A binder for this site on RimI, the ribosomal protein S18 acetylase from Bacteroidota, faces a surface of mixed chemistry. Aromatic and aliphatic side chains on the target's helices and strands lie among charged and polar groups, and covering the former risks taking water away from the latter without offering them new partners.

The target sequence is: MKQSQLSLSYSQCQASDLDALVQISQDTFRAAFEKDNDPKDFEAYMSSAFNKVRLSEELGNADSLFYFVLEDNHLVGYFKLNLGEAQTDVKDPNAMELERIYVQSSHQGKGIGAAMLHKVVALARNRALDYLWLGVWERNPGAIRFYERYGFQKFGTHPYYIGKDKQTDWLLRLDL

The starting design, a three-helix minibinder of 75 residues, is: MSEEVEKLFKEVLEEAKKIFEEFGDSPSIESAVMYYEFYRSVSKLRDKKSDETLMRLLKMLLRGFREAAEELKKQ

Backbone model:
Amino acid sequence: MKQSQLSLSYSQCQASDLDALVQISQDTFRAAFEKDNDPKDFEAYMSSAFNKVRLSEELGNADSLFYFVLEDNHLVGYFKLNLGEAQTDVKDPNAMELERIYVQSSHQGKGIGAAMLHKVVALARNRALDYLWLGVWERNPGAIRFYERYGFQKFGTHPYYIGKDKQTDWLLRLDL
Amino acid sequence: MSEEVEKLFKEVLEEAKKIFEEFGDSPSIESAVMYYEFYRSVSKLRDKKSDETLMRLLKMLLRGFREAAEELKKQ
């Protein structure tokens, strides 16, 4: 029987990790779309949605931090952190944004998401930042409750448009 | 952008809203969360892709959401 405590390691992505980052970014959608579509159409579709050039630009930006998450030397997830002007909203130099957090489906339900969040908090504290923040769609109550359990509180909203429809993210922050 | 593309954007969004209203607390909601994030990515491509390409992407997303809804109903 494995111990209840997870044994995870974290590796900051470098420019040389671009192909691996592209691969894990695509894994989220692979089963749902690849099976039901012509392989050429799926590949073109994924290229449109996961632009390698944009990921390369982000990896080259000192304020965009990508981390691989490994369990027993196997990649099980990643997260993306933004500082300074790389933040998608707020732009507070004393804050860090958690923009993306992903756990592979085969490894979900093992507490990996919570462990990753604890690591992100530690990274923000090691930088002596004032708070960690994120955006979450207002209609995603499960995610909102998850972050509220870890002490995040709503401090604003971020509107965006999908066509003519206005949607709203809640902005949640954890004071450090 | 054509009226047909706008209609599909709205149709996908309405499907997503229904799923999260009914199943938002399900431990199995993760597929719908991933589809919604992909939908947001497609929205950012509005000015970069043809209406035909956007229509194909949106129809694929609509199918994905509907399949996710059916799987959630079985649980």

Each trial makes an edit to the best design so far, called the reference. All structures and binding effects here are computed and would need testing by experiment.

## Trial 1: F20V

The F20V variant's predicted grip on the target is looser than before. In helix 1, binder F20 lies against target W137, R139 and N140. Valine loses R139, the pose shifts, and binder Y36 gives up its hydrogen bonds to target W137 and Y160. The ring may therefore help seat this whole region, and it stays.

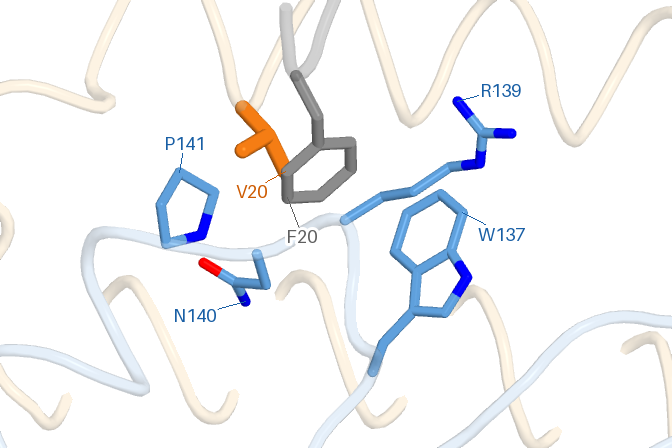
F20V, with the old side chain in gray, the new one in orange, and target W137, R139, N140 and P141 in blue. The close-ups each come from a single predicted structure, whose polar contacts are dashed; the discussion ignores those that don't recur across predictions.

## Trial 2: F38W

The F38W form of the binder is predicted to grip the target about as tightly. In helix 2, binder F38 meets target F29, F33, Y45, A49 and F50. Tryptophan keeps F29 and F33 and exchanges the others for A32. The larger ring seems tolerated without benefit and is not adopted.

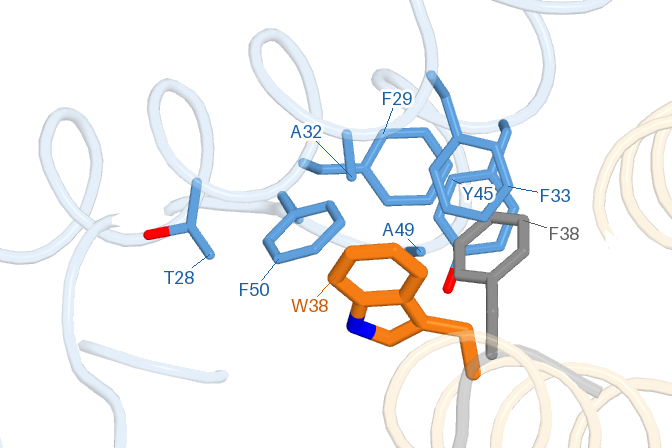
F38W among target T28, F29, A32, F33, Y45, A49 and F50.

## Trial 3: L57E

L57E greatly weakens predicted affinity for the target. Binder L57, in helix 3, rests against target Y45, whereas the glutamate variant cannot be placed reliably. The cost of burying a carboxylate beside an aromatic ring is a plausible cause. Leucine is retained.

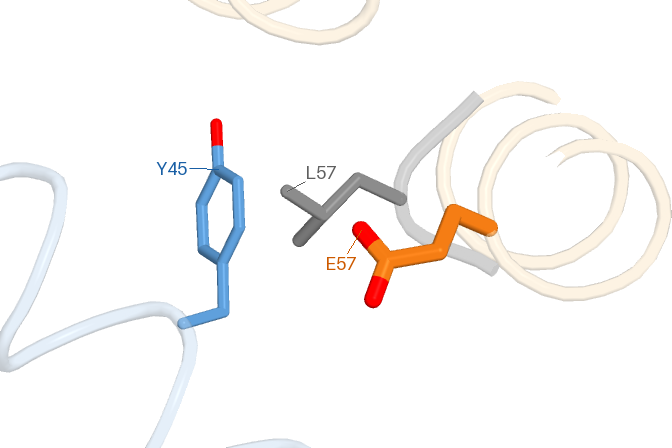
L57E beside target Y45.

## Trial 4: M60I

Judged against the reference, the M60I variant's modelled hold on the target is looser. Binder M60, in helix 3, contacts target F33 and Y45. Isoleucine trades Y45 for target F29 and D41, while binder F38 loses target A49. A branched side chain may fit less well than the flexible methionine, which is kept.

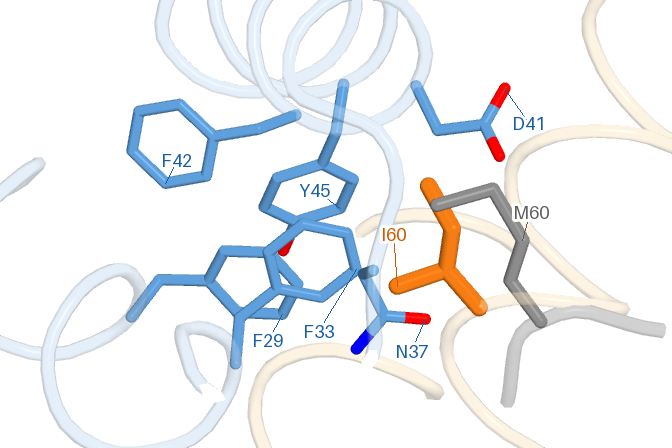
M60I with target F29, F33, N37, D41, F42 and Y45.

## Trial 5: L61F

The L61F variant loses much of its predicted affinity. Binder L61, in helix 3, only grazes target F33, and phenylalanine leaves the binding arrangement uncertain. So slight a contact does not explain the loss, although the ring might crowd the interface or the binder's own core. The edit is discarded.

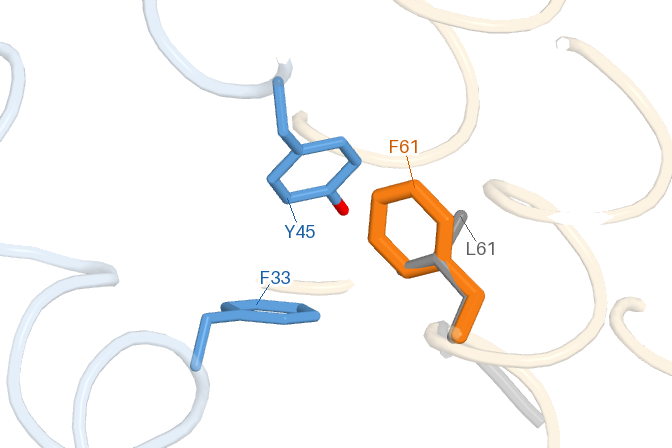
L61F laid onto the earlier design's pose, near target F33 and Y45.

## Trial 6: K49F

Once K49F is made, the binder is expected to grip the target more tightly than the reference does. The lysine, in a binder loop, touches only target S48, while phenylalanine also reaches A44 and Y45. Target Y45 changes partners, losing binder L57 and M60 but gaining V42 and a hydrogen bond from S41. The ring probably helps by covering more nonpolar surface on this target helix. The variant becomes the reference.

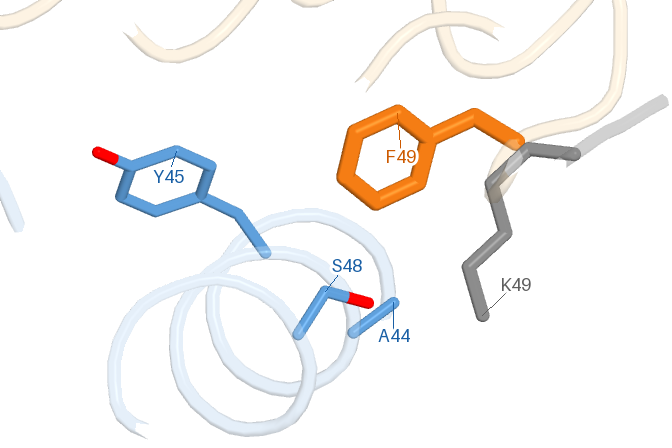
K49F with target A44, Y45 and S48.

## Trial 7: D25K

The D25K variant's computed grip is far looser than before. Binder D25, in a loop, touches target P141 and forms a salt bridge with target R145. With lysine, no dependable arrangement emerges, plausibly because attraction to the arginine becomes repulsion. Aspartate stays.

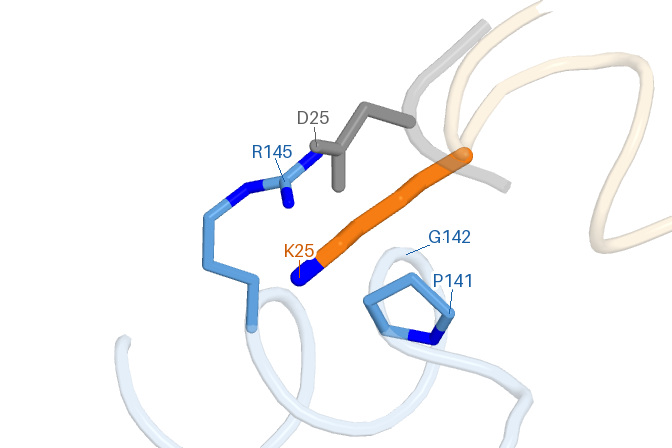
D25K laid onto the earlier design's pose, near target P141, G142 and R145.

## Trial 8: S41I

The S41I form is predicted to grip the target about as tightly as the reference. Binder S41, in helix 2, hydrogen-bonds to target Y45, whereas isoleucine makes no persistent target contact. Elsewhere, binder E6 gains target K164 and binder F49 loses target A44. The hydrogen bond appears dispensable or readily offset, and the reference is unchanged.

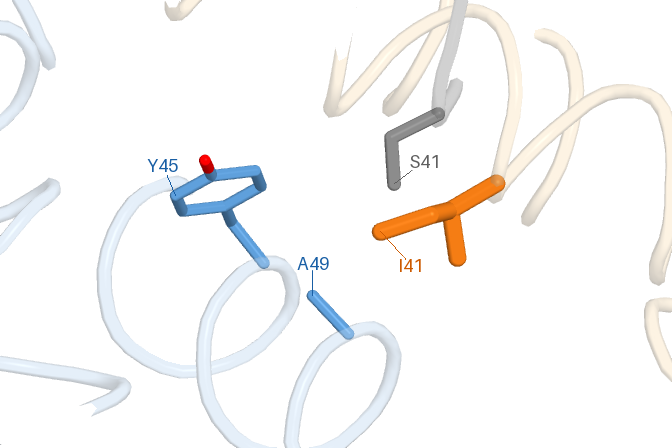
S41I near target Y45 and A49.

## Trial 9: R40E

R40E sharply weakens predicted affinity. In helix 2, binder R40 hydrogen-bonds to target Y160 and forms a salt bridge with target D169. The variant has no trustworthy placement, probably because glutamate would set a negative charge against that aspartate. Arginine is retained.

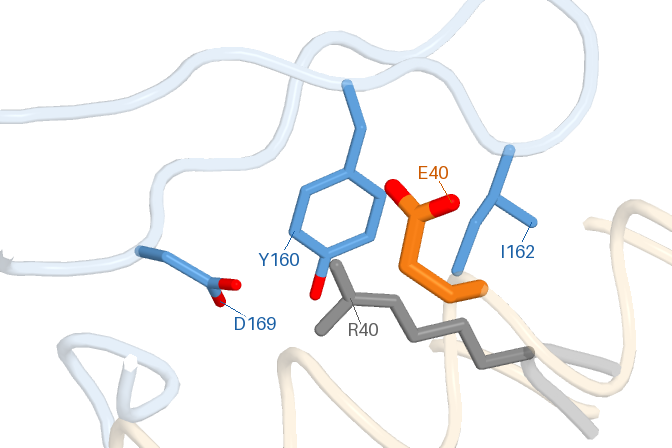
R40E laid onto the earlier design's pose, near target Y160, I162 and D169.

## Trial 10: Y36F

Judged against the reference, the Y36F variant's modelled hold is looser. Binder Y36, in helix 2, lies against target W137 and I162 and hydrogen-bonds to W137 and Y160. Phenylalanine preserves the packing but loses the hydrogen bonds, suggesting that the hydroxyl itself contributes. The edit is dropped.

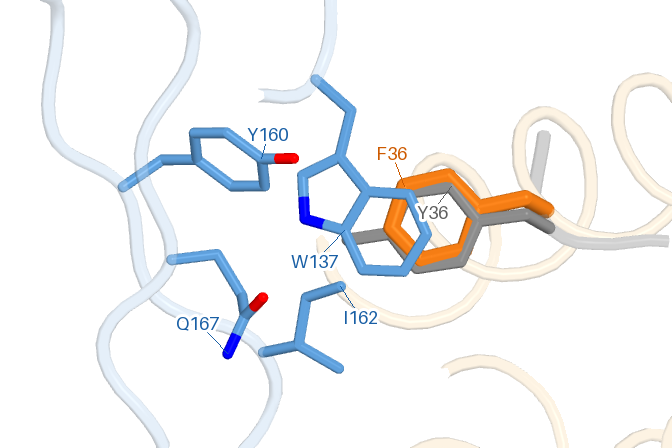
Y36F with target W137, Y160, I162 and Q167.

## Trial 11: T53H

The T53H variant roughly keeps its predicted affinity. Binder T53, in helix 3, hydrogen-bonds to target D41, which histidine merely brushes. Binder R56 gains packing against that aspartate and may compensate. With no clear advantage, the edit is not carried forward.

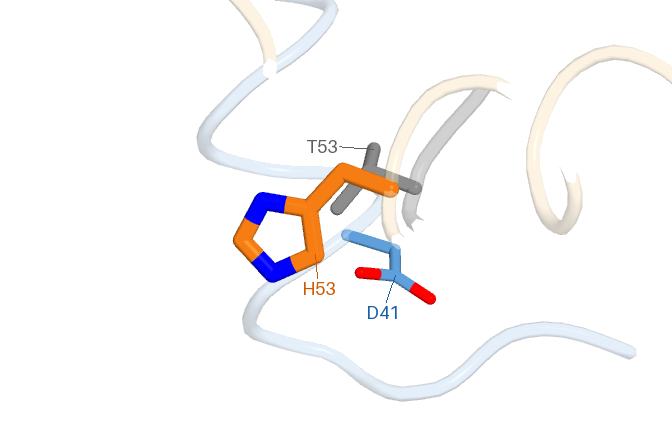
T53H beside target D41.

## Trial 12: S41G

Once S41G is made, the binder is expected to grip more tightly than the reference does. Glycine gives up serine's hydrogen bond to target Y45 and scarcely meets the ring. Binder M34 gains target F29 and Y102, binder E6 gains target K164, and binder T53 loses target D41. Glycine usually destabilizes a helix, but removing the side chain may let helix 2 settle more favorably against the target. This variant, K49F+S41G, becomes the reference.

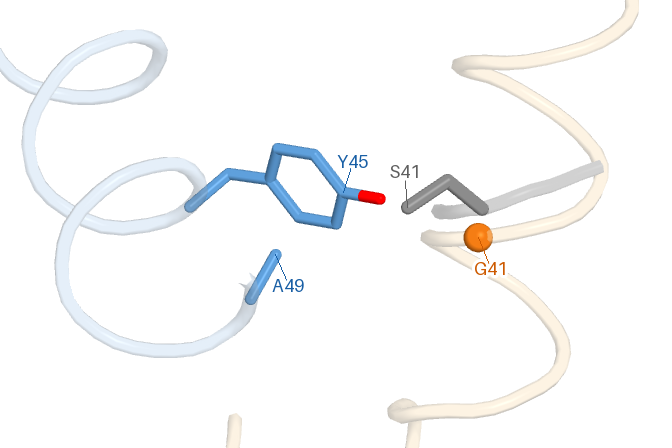
S41G near target Y45 and A49.

## Trial 13: M60F

The M60F variant's predicted grip is far looser than before. Binder M60 now sits against target F33, D36 and F42, and with phenylalanine the complex cannot be modelled with confidence. Together with M60I, this suggests a space that suits a slender, flexible chain better than a branch or ring. Methionine stays.

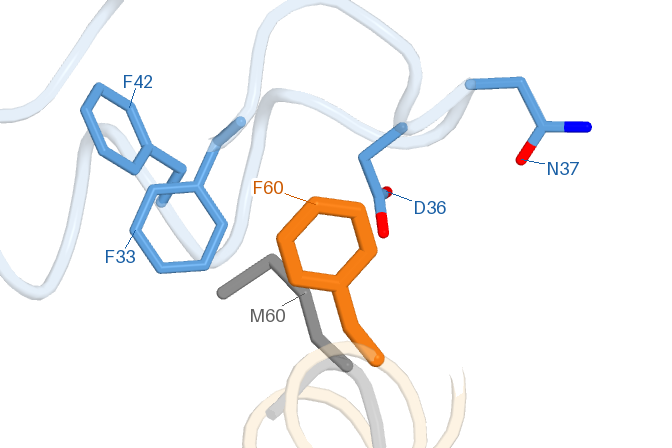
M60F laid onto the earlier design's pose, near target F33, D36, N37 and F42.

## Trial 14: Y39W

The Y39W form is computed to grip the target much less tightly. At this helix 2 position, both rings lean on target I162, and elsewhere binder E6 loses target K164. These contacts do not account for so large a decline. Tyrosine is retained.

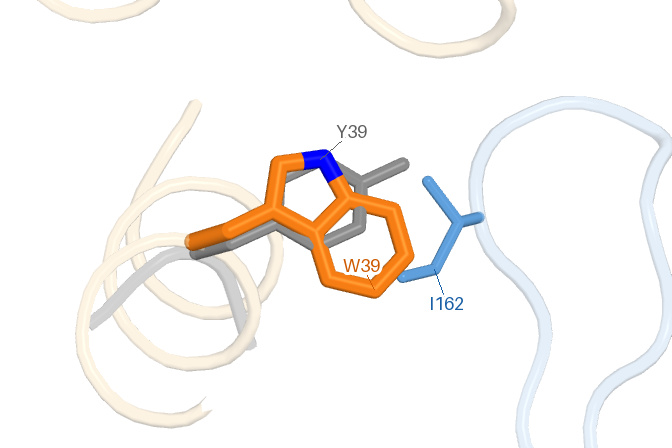
Y39W beside target I162.

## Trial 15: M34Q

M34Q leaves predicted affinity about as it is. Binder M34, in helix 2, lies across target T28, F29 and Y102, while glutamine only skims these and A32. Close packing here seems to add little, which also cautions against crediting it for the S41G result. The reference stands.

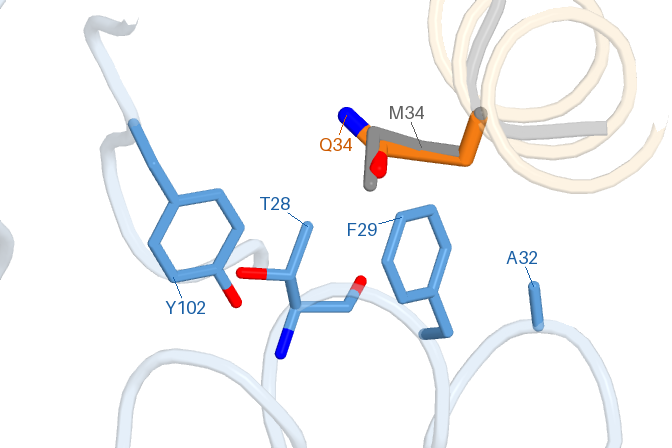
M34Q with target T28, F29, A32 and Y102.

## Trial 16: F20L

Judged against the reference, the F20L variant's predicted hold is looser. Leucine keeps target W137 but loses R139 and N140, and the backbone hydrogen bond between binder G24 and target G142 disappears. A new salt bridge from binder E21 to target R139 apparently cannot compensate. As with valine, a smaller aliphatic group seems unable to replace the ring, so F20 stays.

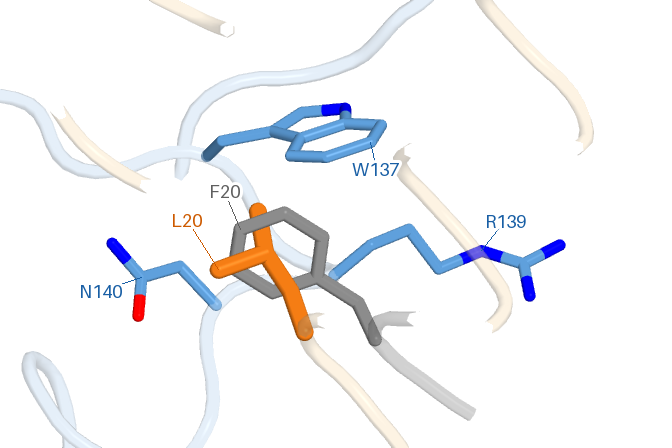
F20L with target W137, R139 and N140.

## The resulting design

The best design overall is K49F+S41G, which has a confidently modelled interface and is predicted to bind better than the start.

Its sequence is: MSEEVEKLFKEVLEEAKKIFEEFGDSPSIESAVMYYEFYRGVSKLRDKFSDETLMRLLKMLLRGFREAAEELKKQ

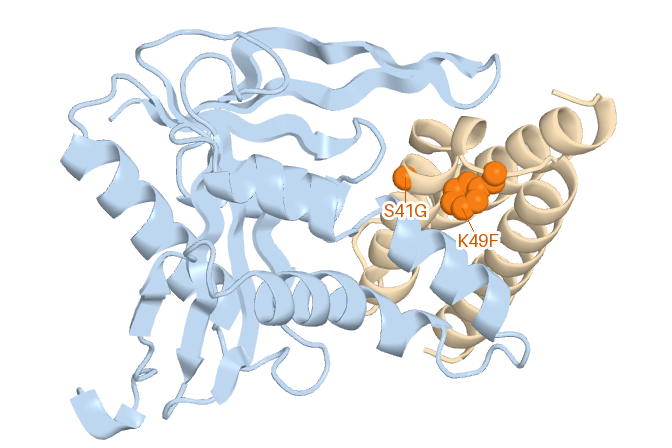
The whole final complex, with the target in pale blue, the binder in pale orange and the K49F+S41G edits as orange spheres.

The predictions favor a binder that covers both of the target's aromatic regions. Around target W137, Y160 and I162, they favor phenylalanine at binder position 20 and a hydrogen-bonding tyrosine at 36, with tyrosine preferred to tryptophan at 39. Along the target helices bearing F29, F33 and Y45, they favor phenylalanine at binder position 49, leucines at 57 and 61, methionine at 60 and glycine at 41. Binder position 38 accepts either phenylalanine or tryptophan, and positions 34 and 53 tolerate the polar replacements tried.

The predictions also favor complementary charges, with an acid at binder position 25 facing target R145 and a base at 40 facing target D169. The changes to avoid in the binder are reversing either charge, placing an acid at 57, introducing larger rings at 39, 60 or 61, branching the side chain at 60, shrinking the one at 20, and removing the hydroxyl at 36.